# Designing a minibinder against Cse2/CasB

The target is the type I-E CRISPR-associated protein Cse2/CasB from Photobacterium.

Target sequence: MLSNTEEKLLMGWWQSLVLSDAELKEQYLMSAPSGHKAKLMRAESVDAVLMQDAFHTLWLSLPEQDSHSVNDMECWAVIAASLIHVSSGYRDGLAIAAGKKKENSHISLVSEMRFSQLQAANTPDELLRTLRRLLKLMKGKVDPLTLARDIEQWFSEYHHSGLVRAKDRICVKWAMDYYRAAK

Starting binder sequence: GVRRLLRALRRALRAGDVDRAKAIIEELGKELPPSAVSAIVAVIIEDNRHYLSPADVEDLRSFLFEVVNR

The two are predicted to dock like this:
């Protein structure tokens, strides 16, 4: 579970990379160095993310924990690589946003078939690639903190698969939210 | 490195040592881009404001603004 401090650090990092100059000025924030966003957006694997200056800035800012591991680093890499595709100003979780109907349409923003690919992700790289595809289709119109919490829950289950009841698993939550929003 | 400087900054703020905190903020400005120094240090000051007078908090925030806008 992300701490309050981790969430604040993540949001400041995300804002510096994603917000426009006008939005940053209003919040007394500064833009990240040129090229950092674009390079992170092109990273298509956990290993590629780990090489990016934008990722290192986030990772080094996080408070030290008693049990830092490569797995924690993979989780934060997928969070960073996903959030770089998220746009400002949206409050819906991933599944709700994906399921909502397009304007003047009977068709969801993301088809059930495409959204269901998220449930087939079994590795961090598969999760990262699927999230990148979905977020691009959705033009990043999701809540960044909700998405980060969802990713952290996916990794918690990935490392501790026997400890979570079926109804509480993130993939079940995503499926139920999608179905509800798609109605 | 950066992690050691951030750890030292947290310790200085908890001790109420404004002068040491300023020196560490200066060193962070040499290691990180201005956007990162601004965002990270602002969170650390806010998280530790309870150890500082309101005047010291404002002094540190003004100093941070100065460092990142050089």
């Amino acid at each position: 579970m992300l701490s309050n401090t981790e969430e604040k650090l993540l949001m400041g990092w995300w804002q510096s990379l994603v917000l426009s100059d006008a939005e940053l000025k209003e919040q007394y924030l500064m833009s990240a160095p040129s090229g950092h966003k674009a390079k992170l957006m092109r990273a298509e694997s956990v290993d590629a993310v780990l090489m990016q200056d934008a990722f290192h800035t986030l990772w080094l800012s996080l408070p030290e924990q008693d049990s830092h591991s490569v797995n924690d680093m993979e989780c934060w890499a997928v969070i960073a690589a996903s959030l770089i595709h998220v746009s400002s100003g949206y409050r819906d979780g991933l599944a709700i946003a994906a399921g909502k109907k397009k304007e003047n349409s009977h068709i969801s923003l993301v088809s059930e078939m495409r959204f269901s690919q998220l449930q087939a992700a079994n590795t961090p790289d598969e999760l990262l690639r699927t999230l990148r595809r979905l977020l691009k289709l959705m033009k990043g119109k999701v809540d960044p903190l909700t998405l980060a919490r969802d990713i952290e829950q996916w990794f918690s289950e990935y490392h501790h698969s026997g400890l979570v009841r079926a109804k509480d698993r993130i993939c079940v939550k995503w499926a139920m939210d999608y179905y509800r929003a798609a109605k | 490195g950066v992690r050691r400087l951030l750890r030292a900054l947290r310790r200085a703020l908890r001790a109420g040592d404004v002068d040491r905190a300023k020196a560490i903020i200066e060193e962070l400005g040499k290691e990180l881009p201005p956007s990162a120094v601004s965002a990270i240090v602002a969170v650390i000051i806010e998280d530790n404001r309870h150890y500082l007078s309101p005047a010291d908090v404002e002094d540190l925030r003004s100093f941070l603004f100065e460092v990142v806008n050089r």

All structures and outcomes here are computed predictions rather than measurements, so real binding may differ.

## Helices 1 and 3 of the binder

Round 1. What does L6Q/P34F, with replacements in helix 1 and at the start of helix 3, do to the starting binder?

Result: The variant is predicted to bind far more weakly, and the starting design stays. Originally, binder L6 rests against target S61 and binder P34 against target M30; afterward, the binder cannot be placed reliably. Either a polar amide in place of leucine or a bulky ring in place of rigid proline could be responsible.

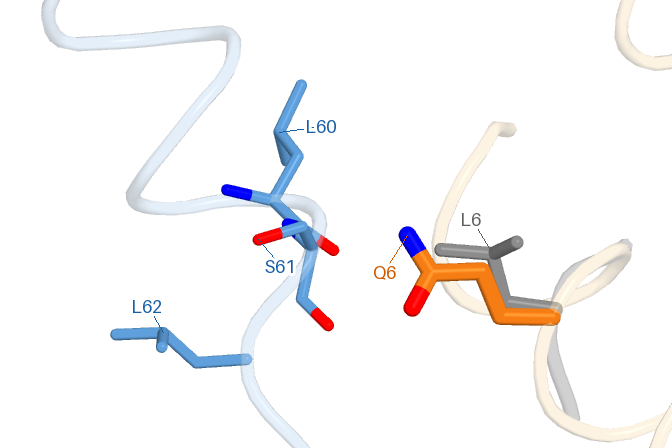
L6Q is overlaid on the earlier design's pose near target L60, S61 and L62, with the old side chain gray, the new one orange and target residues blue. Throughout, dashed lines are the polar contacts of just the one model drawn; the text counts only contacts that most of the models share.

Round 2. How does L13A/R49E, which shortens a side chain in helix 1 and reverses a charge in helix 3, compare with the start?

Result: It is predicted to bind more tightly and becomes the best design so far, so both replacements carry forward. Neither position touches the target consistently, before or after. Elsewhere, binder R10 gains a hydrogen bond to the backbone of target S61, binder E46 a salt bridge with target K8, and binder D47 close contact with target T5. The benefit seems indirect, perhaps a shift in how the helices sit, and cannot be assigned to either replacement alone.

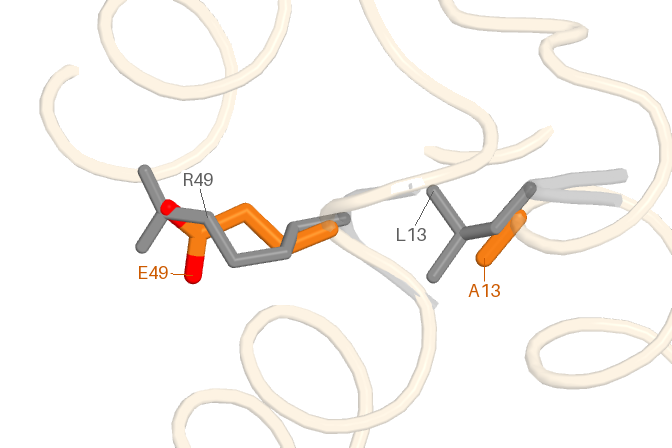
L13A/R49E is shown with no target residue close enough to draw.

Round 3. What follows from V43S/D47N, on neighboring turns of helix 3?

Result: Much weaker binding is predicted, and the pair is dropped. Binder V43 had nestled against target K8 and L9, while binder D47 hydrogen-bonded to target T5 and formed a salt bridge with K8. Now no dependable complex emerges. Serine offers less nonpolar surface and asparagine lacks the charge; either loss might matter.

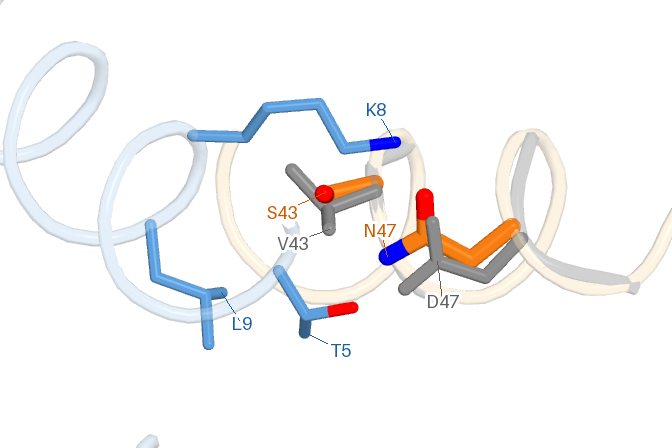
V43S/D47N is overlaid on the earlier pose beside target T5, K8 and L9.

Round 4. Does S35G, near the start of helix 3, make a difference?

Result: This binder is expected to bind far more weakly than the best design so far. Binder S35 lies against target M30, whereas the glycine variant has no well-defined position on the target. Removing the side chain may both sacrifice that contact and loosen the helix.

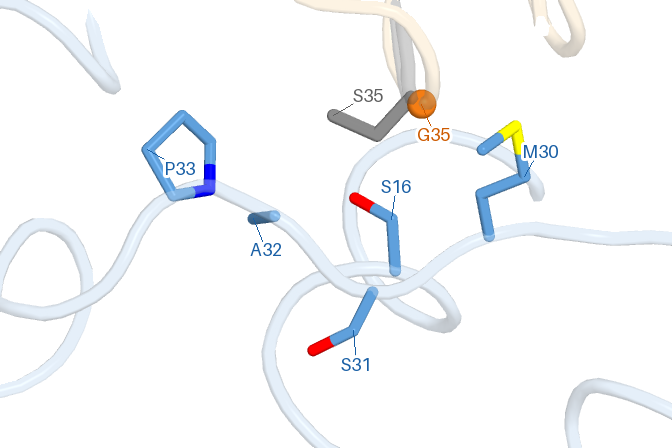
S35G is overlaid on the earlier pose near target S16 and M30 through P33.

Round 5. What happens when R7H/V43Y puts aromatic rings into helices 1 and 3?

Result: Predicted binding weakens sharply, so neither replacement stays. Binder R7 had formed a salt bridge with target E64, and binder V43 had touched target K8 and L9; the new arrangement is too uncertain to read. Histidine is mostly uncharged, and tyrosine may be too large for valine's space, but this round cannot separate the effects.

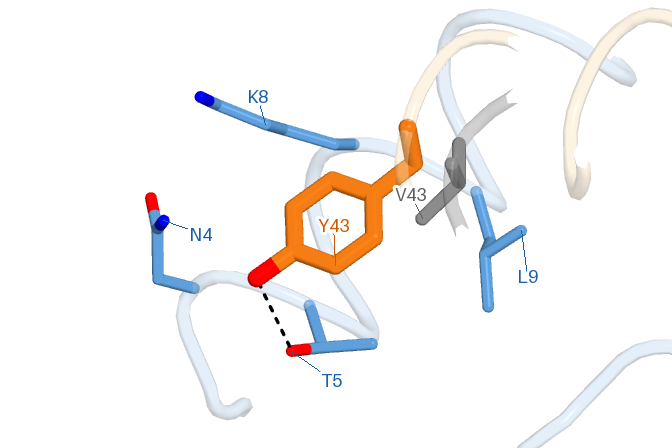
V43Y is shown with target N4, T5, K8 and L9.

Round 6. How does the binder fare with R10I/V43T, again in helices 1 and 3?

Result: It is predicted to bind much more weakly, with no convincing docked arrangement. In the best design so far, binder R10 hydrogen-bonds to the backbone of target S61 and leans on target P63. An isoleucine side chain cannot make that bond. Threonine keeps valine's shape but would bring a hydroxyl toward target K8 and L9, so either replacement could contribute.

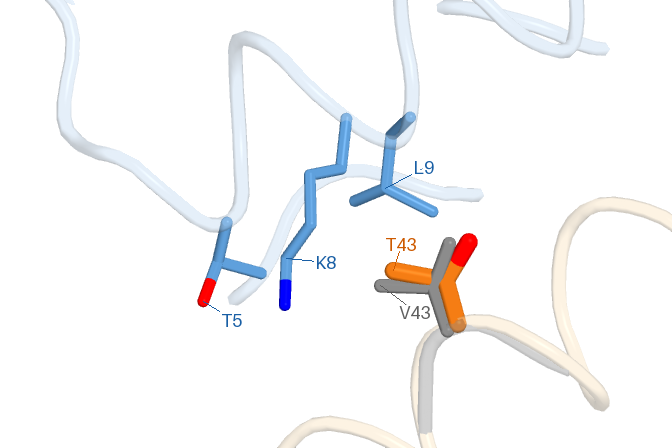
V43T is overlaid on the earlier pose next to target T5, K8 and L9.

Round 7. What is the effect of D47H alone, in helix 3?

Result: The prediction is for far weaker binding, and aspartate stays. Binder D47 touches and hydrogen-bonds to target T5 while pairing with target K8; with histidine, no trustworthy placement is found. A short, negatively charged side chain probably suits this spot beside a hydroxyl and a positive lysine better than a largely neutral ring.

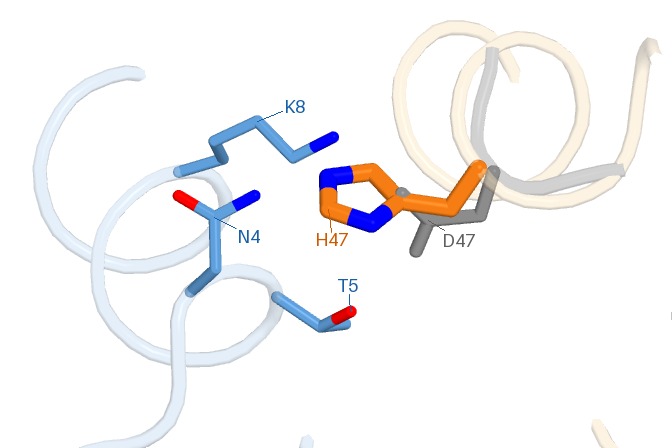
D47H is overlaid on the earlier pose by target N4, T5 and K8.

Round 8. What does I40G do in the middle of helix 3?

Result: The variant is modelled as binding far more weakly and is set aside. Binder I40 had filled space against target L9 and S61, and with glycine the complex becomes uncertain. Having no side chain here plausibly leaves a gap and makes the helix less stable.

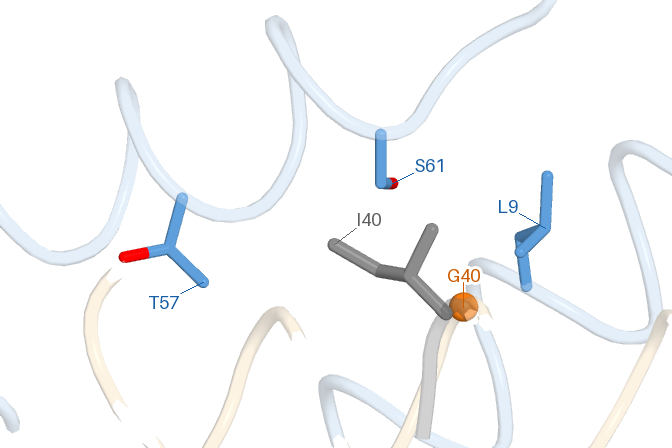
I40G is shown with target L9, T57 and S61.

## Around the target's loops

Round 9. How does P33L, in the binder loop leading into helix 3, affect binding?

Result: It is predicted to bind much more weakly, so proline is retained. Leucine still touches the target's own P33, as the proline did, but binder V2 loses contact with target L60. The local contact does not explain so large a drop; proline may hold the loop in a shape that positions the rest of the binder.

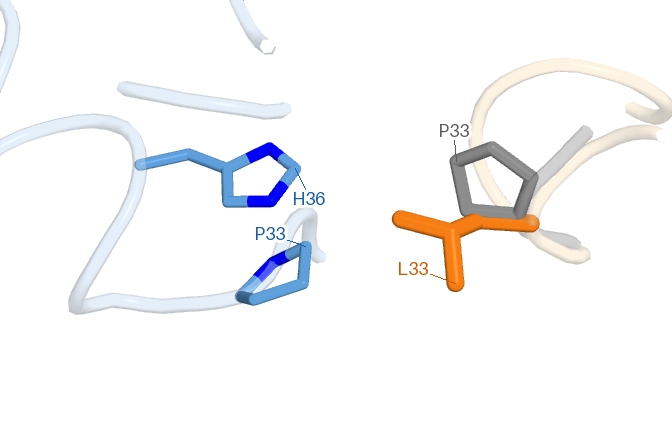
Binder P33L is shown with target P33 and H36.

Round 10. What comes of S35V, early in helix 3?

Result: Far weaker binding is expected than for the best design so far. Serine's contact with target M30 gives way to a complex that cannot be modelled reliably. Since glycine also fares poorly, the position may need a small side chain without valine's branching or glycine's flexibility.

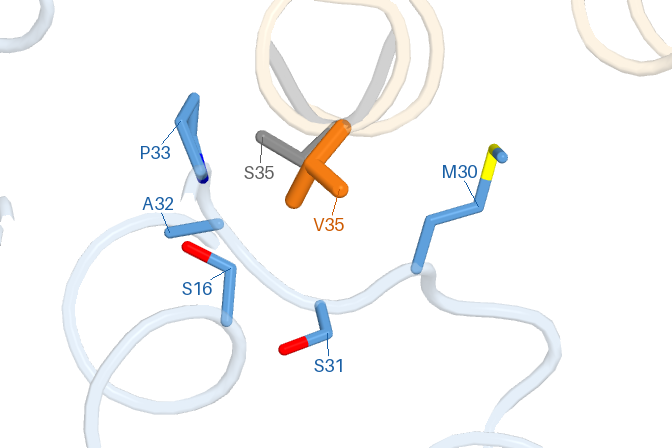
S35V is overlaid on the earlier pose near target S16 and M30 through P33.

Round 11. What does R3I change, near the beginning of helix 1?

Result: With isoleucine, the binder is predicted to bind far more weakly, and arginine stays. Binder R3 had lain along target L60 and hydrogen-bonded to the backbone of target W59 and L62; the variant finds no clear placement. Isoleucine is shorter and has no side-chain hydrogen bond donor, which probably leaves this end of the helix less well anchored.

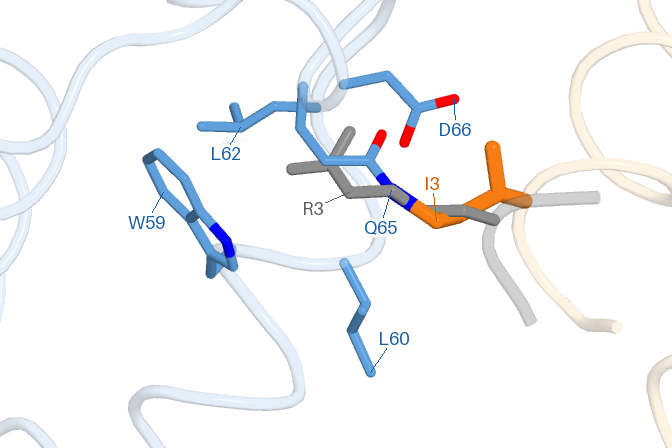
R3I is shown with target W59, L60, L62, Q65 and D66.

## The surface around target G12 and S61

Round 12. What happens with A39W, in the middle of helix 3?

Result: This variant is predicted to bind more tightly, and A39W joins L13A/R49E in the best design so far. Alanine touched only target G12, whereas tryptophan reaches target L9, G12, W13, T57 and S61. Because glycine has no side chain, G12 likely leaves a hollow between the target's helices that the broad ring can fill. The gain comes even though binder S38 loses contact with target M30.

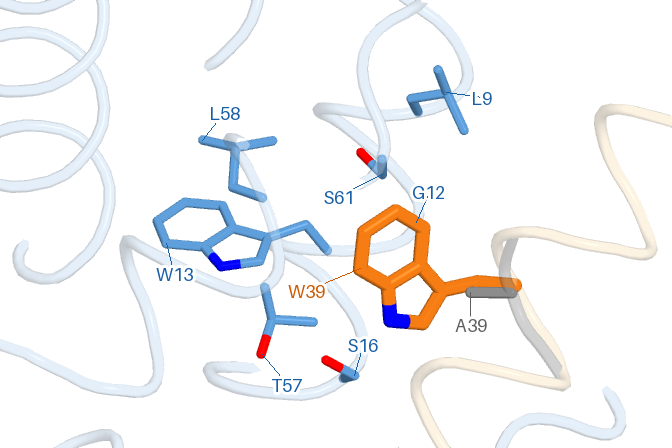
A39W is shown among target L9, G12, W13, S16, T57, L58 and S61.

Round 13. With binder W39 in place, how does the neighboring replacement I40N fare?

Result: Predicted binding is about the same, and isoleucine is kept. In this design binder I40 touches only target S61, and asparagine hydrogen-bonds to that residue instead. Binder R3 gains contact with target E64, while binder D47 fits less closely against target T5. Unlike glycine in round 8, asparagine may trade one useful interaction for another, though W39 could also have made the position more forgiving.

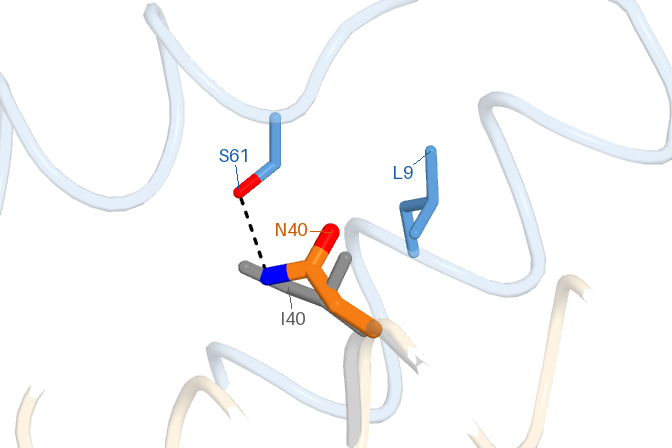
I40N is shown with target L9 and S61.

## Helix 1 and target L60 to E64

Round 14. What is the effect of placing a negative charge in helix 1 with L6D?

Result: The binder is predicted to bind more weakly, so leucine remains. Binder L6 only grazes target L60 and S61, and aspartate brushes S61 alone. Binder R10 also loses its hydrogen bond to the backbone of target S61. Aspartate favors helices less than leucine does and may disturb how helix 1 presents its other side chains.

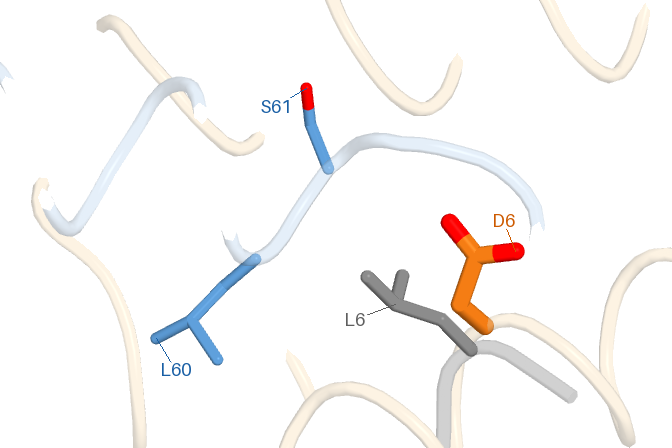
L6D is shown with target L60 and S61.

Round 15. Does R7Y, one position along helix 1, alter the prediction?

Result: Binding is expected to be essentially unchanged, and the replacement is not adopted. Binder R7's salt bridge with target E64 disappears, and tyrosine makes no lasting target contact. The bridge may contribute little, as is common for charge pairs exposed to water.

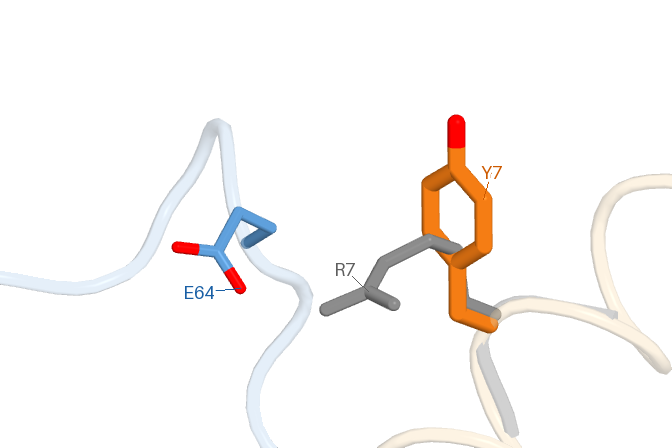
R7Y is shown with target E64.

Round 16. What about R7P at the same position?

Result: It is predicted to bind about as tightly as the best design so far, which keeps arginine. Again the salt bridge with target E64 is lost, with no consistent contact in its place. Proline often disrupts helices, and the contacts do not explain why it is tolerated here.

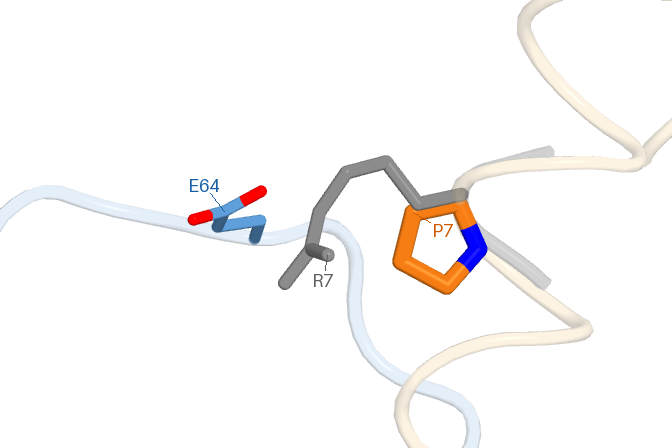
R7P is shown with target E64.

## The whole interface

The best design overall carries L13A/A39W/R49E. It is predicted to bind far more tightly than the start, and its interface is modelled with confidence.

Final binder sequence: GVRRLLRALRRAARAGDVDRAKAIIEELGKELPPSAVSWIVAVIIEDNEHYLSPADVEDLRSFLFEVVNR

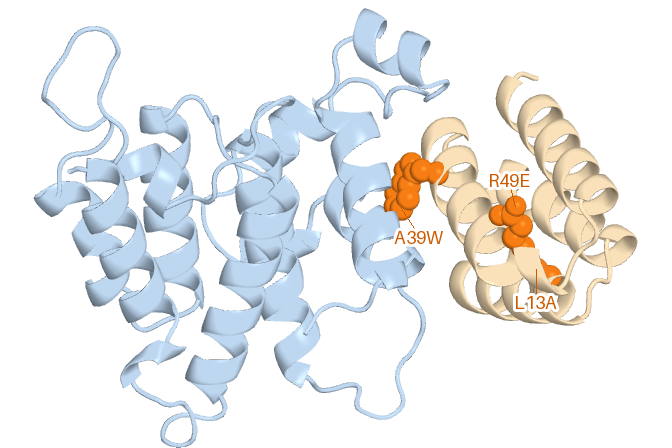
The whole final complex is shown with the target pale blue, the binder pale orange and side chains that differ from the start as orange spheres.

The predictions favor a large aromatic side chain at binder position 39, where tryptophan covers target G12 and its surroundings. Farther along helix 3, they favor acidic residues facing target K8: binder D47, tested alone, and E46, supported only by its contacts. Nonpolar V43 is worth keeping, although it is only ever replaced alongside another residue. Binder A13 and E49 are favored as a pair, without directly touching the target.

Near target M30 and P33, the predictions prefer the binder's rigid P33 and small S35. In helix 1, they favor arginine at position 3, beside target L60, and probably at position 10, within reach of the backbone of target S61. With W39 present, binder position 7 tolerates tyrosine or proline, and position 40 accepts asparagine as well as isoleucine.

In the binder, the predictions argue against glycine at 35 or 40, valine at 35, leucine at 33, isoleucine at 3, aspartate at 6 and histidine at 47.